The target was a GOLD domain-containing protein from Clostridium.

Target sequence: MRGKSLIILFMGILLSLSGCSKDNNEKMNQGNTINYEAKVESKENLPTSVDLSEFNITKSEDEISGVMFMPRDTRDSWELRFEKFRGTHTMSKLKLDKEQSVKLQYSSKIESGKLVFLILDKGGNILKFVEGSKEEIVELTAPEVGEYTLKVVGDEATGGEVVVKFK

Starting nanobody, numbered sequentially along the chain: QVQLQESGGGSVQAGGSLRLSCVASGSNLDIIISDWYRQAPGKQRELVAGILSDGTTFYGDFVKGRFTISRDNAKNTVYLQMDSLKPEDTAVYYCAALVFVGPREYTFYWGHGTQVTVSS

All structures and binding outcomes here were computed, and none was measured experimentally.

## Candidate 1

Against the starting design, the first reference, Leu52Arg with Tyr106Asp likely lost heavily on binding. No reliable complex emerged. In CDR2, Leu52 had packed on the target's Phe166 and Lys167. In CDR3, Tyr106 had packed on target Arg75, Trp78, Leu94 and Phe166, hydrogen-bonding to Trp78 and the Arg75 backbone. Either new charge could have disrupted this largely nonpolar packing.

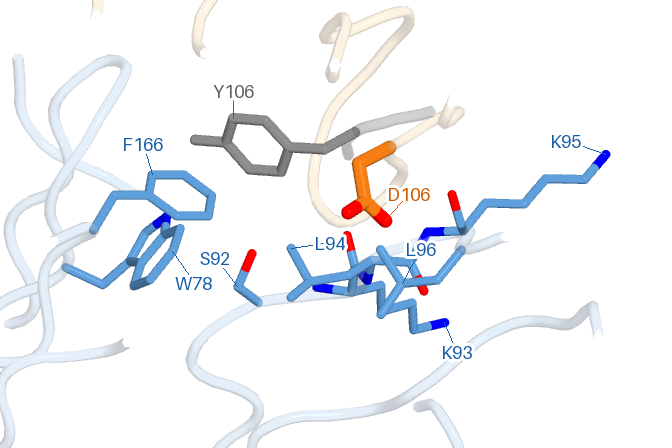
Tyr106Asp, overlaid on the reference pose near target Trp78, Leu94 and Phe166, with the old side chain gray, the new orange and target residues blue. Dashes in these pictures mark polar contacts in a single prediction; a bond that most other predictions lack is treated as absent in the text.

## Candidate 2

Calculations indicated that Arg104Asn disfavored complex formation. In CDR3, arginine had formed a salt bridge with target Asp73, packed on Met91 and Ser92, and hydrogen-bonded to the Thr90 backbone. Asparagine made only hydrogen bonds to Asp73 and the Lys93 backbone, suggesting that a short, neutral side chain could not span this site.

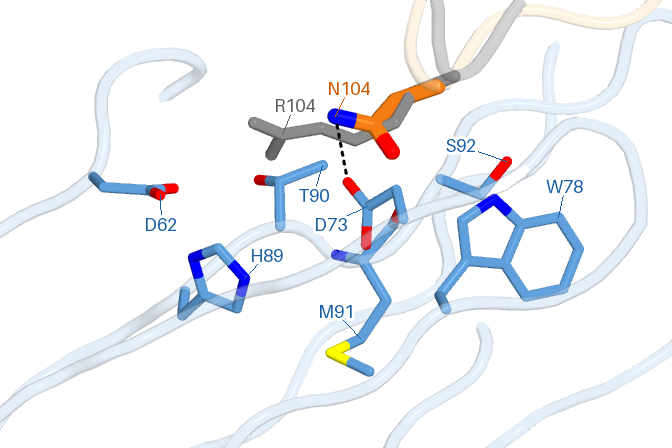
Arg104Asn beside target Asp73, Thr90, Met91 and Ser92.

## Candidate 3

Introduced together, Ser53Lys and Tyr106Asp severely compromised predicted affinity. The binder could not be placed reliably. Ser53, in CDR2, had only grazed target Arg75 and Asp76. Loss of the tyrosine, shared with candidate 1, was the likelier cause, though it was not isolated.

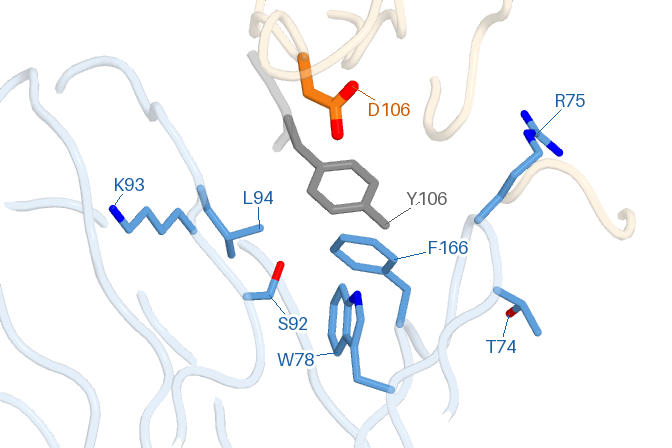
Tyr106Asp, overlaid on the reference pose near target Arg75, Trp78 and Phe166.

## Candidate 4

Modelled binding after Ile33Val and Phe108Leu was far weaker, with no dependable pose. Ile33 in CDR1 had packed on target Phe166, and Phe108 in CDR3 on Leu96, Asp97 and Gln100. Both substitutions kept hydrophobic character but removed bulk, so either might have loosened the fit.

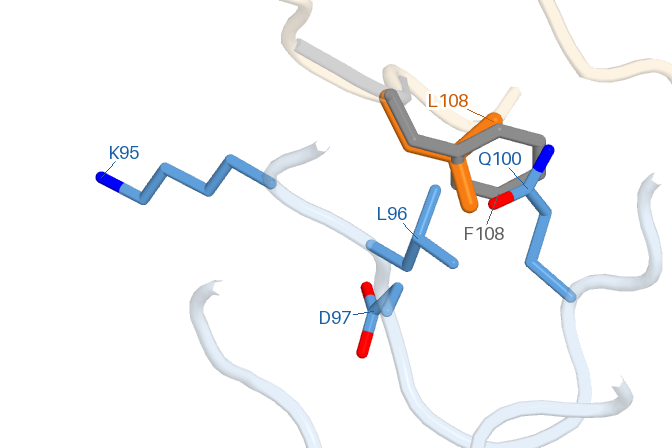
Phe108Leu, overlaid on the reference pose near target Leu96, Asp97 and Gln100.

## Candidate 5

Against the reference, Tyr106Ala likely lost substantially on binding. Alanine retained the backbone hydrogen bonds to target Lys93 and Lys95 but none of tyrosine's other contacts. Strand-like backbone pairing apparently could not compensate for losing the ring and its hydroxyl.

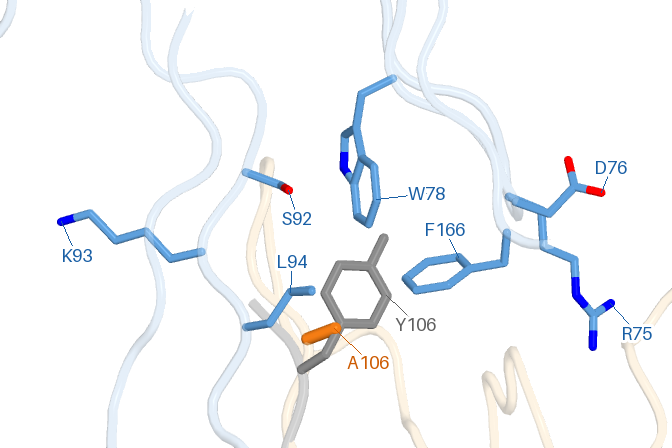
Tyr106Ala beside target Arg75, Trp78, Leu94 and Phe166.

## Candidate 6

Calculations indicated that Phe100Leu favored complex formation, and it became the reference. Both side chains at this CDR3 position packed on target Arg75. Nearby, the binder's Arg104 gained packing on target Trp78, while its Tyr106 stopped packing on Arg75. The smaller leucine may have let the loop settle more comfortably.

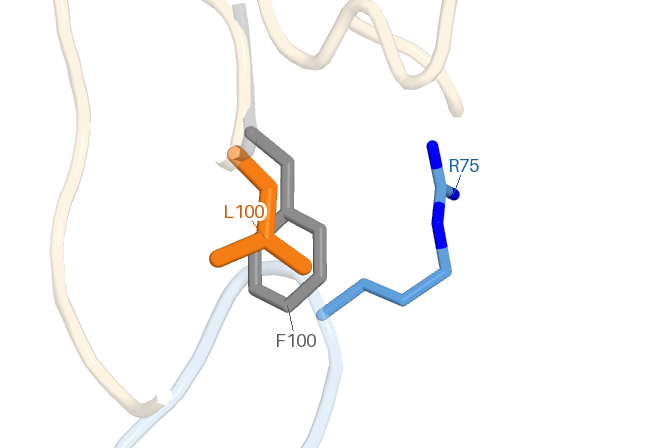
Phe100Leu beside target Arg75.

## Candidate 7

Together, Ile33Tyr, Arg104Tyr and Thr107Tyr sharply compromised predicted affinity. No credible pose was found. The original residues had met target Phe166, Asp73 and Lys95, respectively. Three new rings may have crowded the interface, and the charge facing Asp73 was gone, but these effects could not be separated.

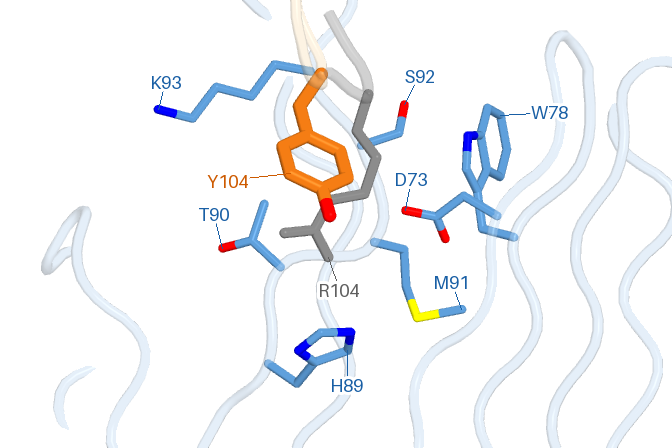
Arg104Tyr, overlaid on the reference pose near target Asp73, Trp78 and Met91.

## Candidate 8

Predicted binding after Ile33Thr was much weaker. Isoleucine had packed on target Phe166, whereas the smaller, more polar threonine made no lasting contact. The binder's Arg104 also lost its packing on target Met91. Phe166 appeared to need a hydrophobic partner long enough to reach it.

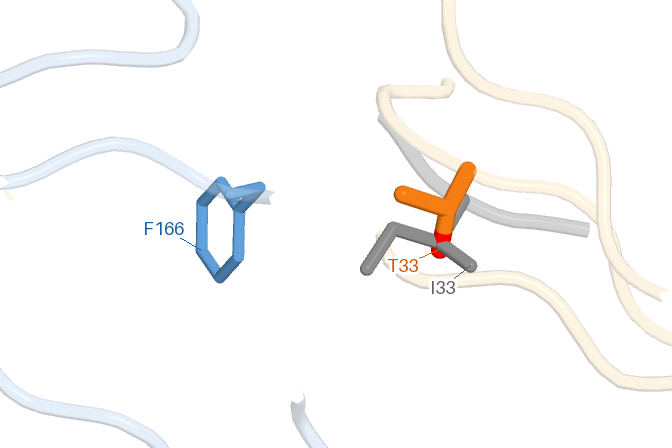
Ile33Thr beside target Phe166.

## Candidate 9

Against the reference, Ser53Thr, Leu100Val and Tyr106Val likely lost by a wide margin on binding. The complex could not be modelled with confidence. Valine might have fallen short of target Arg75 from position 100, and at 106 it could not supply tyrosine's side-chain hydrogen bonds. No single substitution could be blamed.

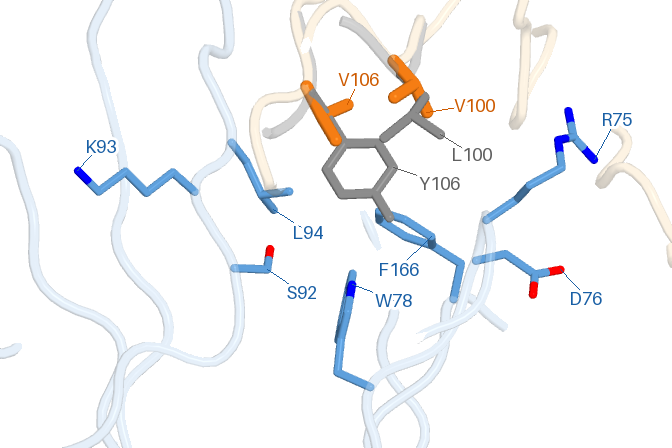
Tyr106Val and Leu100Val, overlaid on the reference pose near target Arg75, Trp78 and Phe166.

## Candidate 10

Calculations indicated that Asp30Val, Leu52Ile and Tyr106Arg strongly disfavored complex formation. In CDR1, Val30 replaced a salt bridge to target Arg75 with packing, while Ile52 kept leucine's contacts. Arg106 still packed on target Trp78, Leu94 and Phe166 and gained a salt bridge with Asp73, but lost the hydrogen bond to Trp78. The binder's framework Arg45 also lost its salt bridge with target Glu99. The new polar contacts seemingly did not repay these losses.

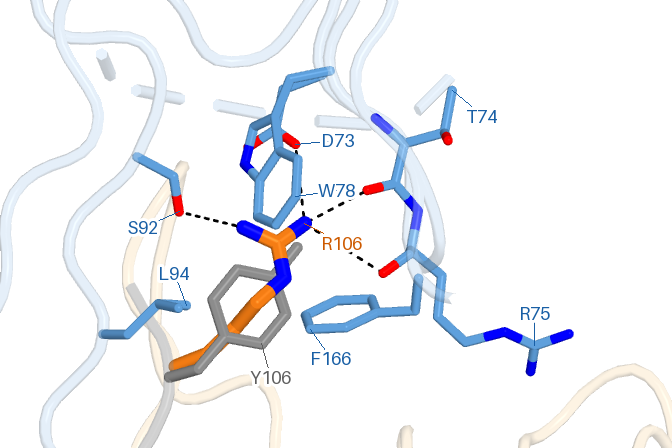
Tyr106Arg beside target Asp73, Trp78, Leu94 and Phe166.

## Candidate 11

Introduced together, Phe58Asp, Val101Thr and Gly102Ser improved predicted affinity, and all three entered the reference. In CDR2, Phe58 had made no sustained contact, whereas Asp58 formed a salt bridge with target Lys103. CDR3 positions 101 and 102 stayed clear of the target, although the binder's Glu105 gained packing on target Lys93. The new charge pair was a plausible contributor but was not tested alone.

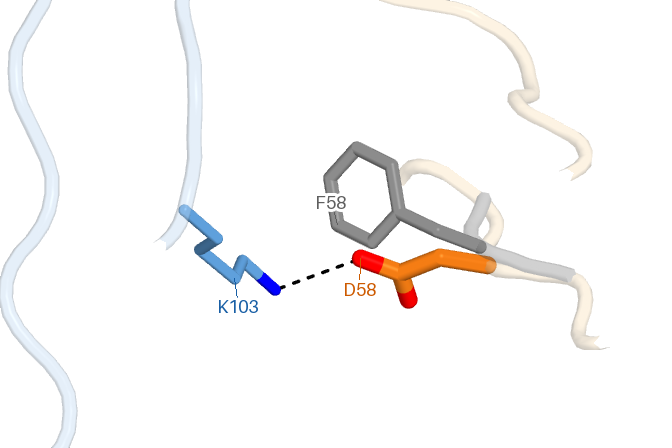
Phe58Asp beside target Lys103.

## Candidate 12

Modelled binding after Ala96Ser and Thr107Asp was stronger, and both were carried forward. At the base of CDR3, position 96 still only brushed target Gln100. Asp107 packed on target Lys95 as threonine had, adding a complementary charge but no salt bridge. In the framework, Gln44 gained packing on target Glu99 and Arg45 a salt bridge with Asp97, while the binder's Phe108 lost its backbone hydrogen bond to Lys95. The benefit may have come from this wider adjustment.

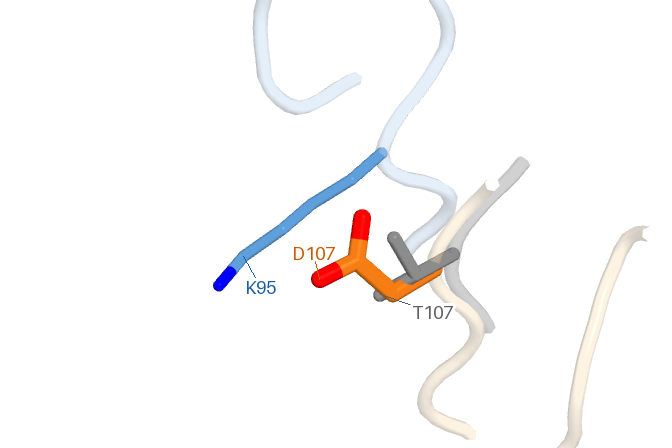
Thr107Asp beside target Lys95.

## Candidate 13

Against the reference, Arg104Tyr with Phe108Leu likely lost heavily on binding. Tyr104 kept backbone hydrogen bonds to target Ser92 and Lys93 but lost Asp73, Trp78, Thr90 and Met91. Leu108 regained the backbone bond to target Lys95 but gave up packing on Lys95 and Val145. Either loss could have mattered.

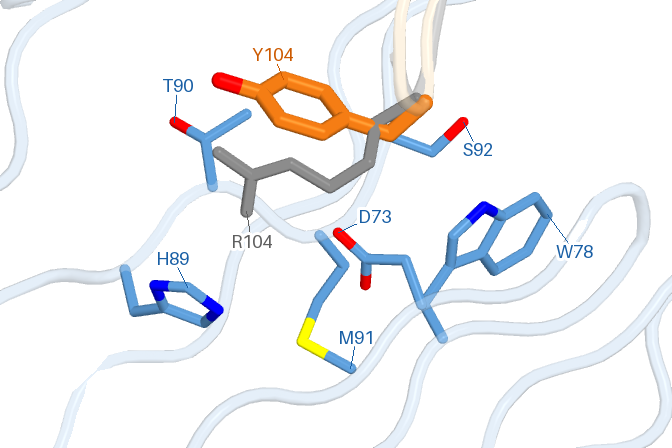
Arg104Tyr beside target Asp73, Trp78, Thr90 and Met91.

## Candidate 14

Calculations indicated that Arg104Lys was roughly neutral toward complex formation, so the reference stood. Lysine lost the salt bridge with target Asp73 and packing on Trp78, yet packed on Asp73 and Met91 and hydrogen-bonded to the Thr90 backbone. Set beside asparagine, this suggested that length and positive character mattered more than that particular salt bridge.

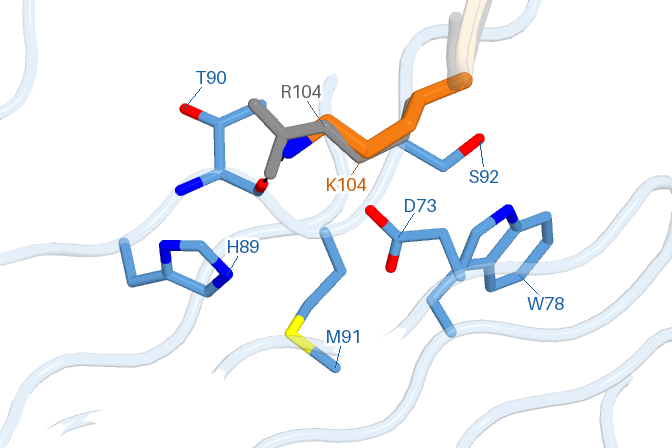
Arg104Lys beside target Asp73, Thr90 and Met91.

## Candidate 15

Introduced alone, Leu100Tyr greatly compromised predicted affinity. Tyrosine still packed on target Arg75, but the binder's Gln44, Arg45 and Glu105 lost their respective contacts with target Glu99, Asp97 and Lys93. The local contact did not explain the result. As phenylalanine had also trailed leucine, a ring here may have shifted the binder unfavorably.

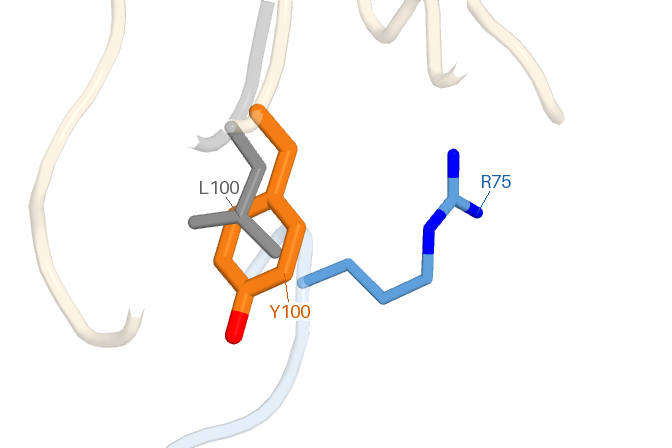
Leu100Tyr beside target Arg75.

## Candidate 16

Predicted binding after Arg104His, Glu105Ala and Tyr106Glu was far weaker, with no trustworthy pose. Alanine removed a charge close to target Glu147, but histidine lacked arginine's reach, and glutamate brought a carboxylate to the site lined by target Trp78, Leu94 and Phe166. Any relief of repulsion was presumably overwhelmed.

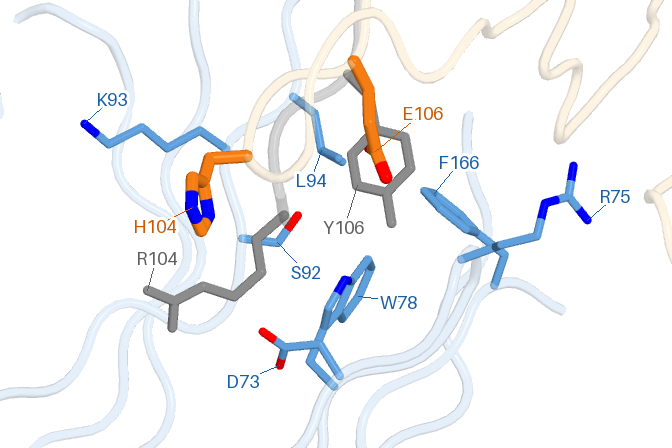
Tyr106Glu and Arg104His, overlaid on the reference pose near target Asp73, Trp78 and Phe166.

## The complex as a whole

Candidate 12 was the best design, with a confidently modelled interface and predicted binding far stronger than at the start. It carried Phe58Asp, Ala96Ser, Phe100Leu, Val101Thr, Gly102Ser and Thr107Asp.

Its sequence: QVQLQESGGGSVQAGGSLRLSCVASGSNLDIIISDWYRQAPGKQRELVAGILSDGTTDYGDFVKGRFTISRDNAKNTVYLQMDSLKPEDTAVYYCSALVLTSPREYDFYWGHGTQVTVSS

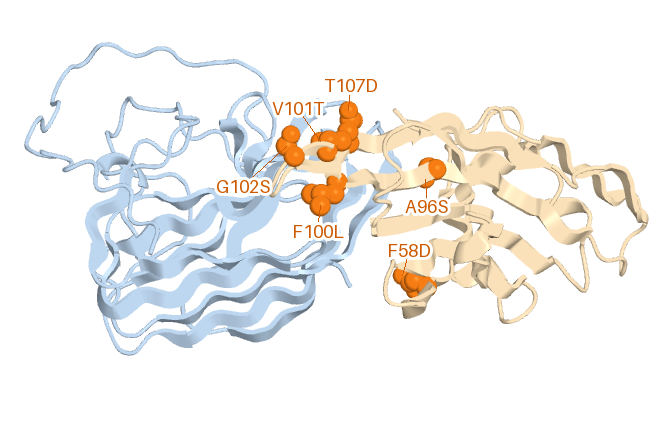
The whole final complex, with the target pale blue, the binder pale orange and the side chains changed from the start as orange spheres.

The predictions favored a CDR3 paired with the target's backbone at Lys93 and Lys95 and anchored by its side chains. Binder position 106 called for tyrosine, packed against target Trp78, Leu94 and Phe166, and position 104 for a long, positive residue reaching Asp73 and Thr90. Isoleucine at 33 suited target Phe166, and leucine at 100 suited Arg75. Phenylalanine at 108 seemed worth keeping, although it was never changed alone. Around this core, aspartates at 58 and 107, facing target Lys103 and Lys95, accompanied predicted gains, though only in combination with other substitutions.

The predictions argued against giving up the tyrosine at 106, placing a short, neutral residue at 104, making 33 smaller and polar, or putting an aromatic ring at 100.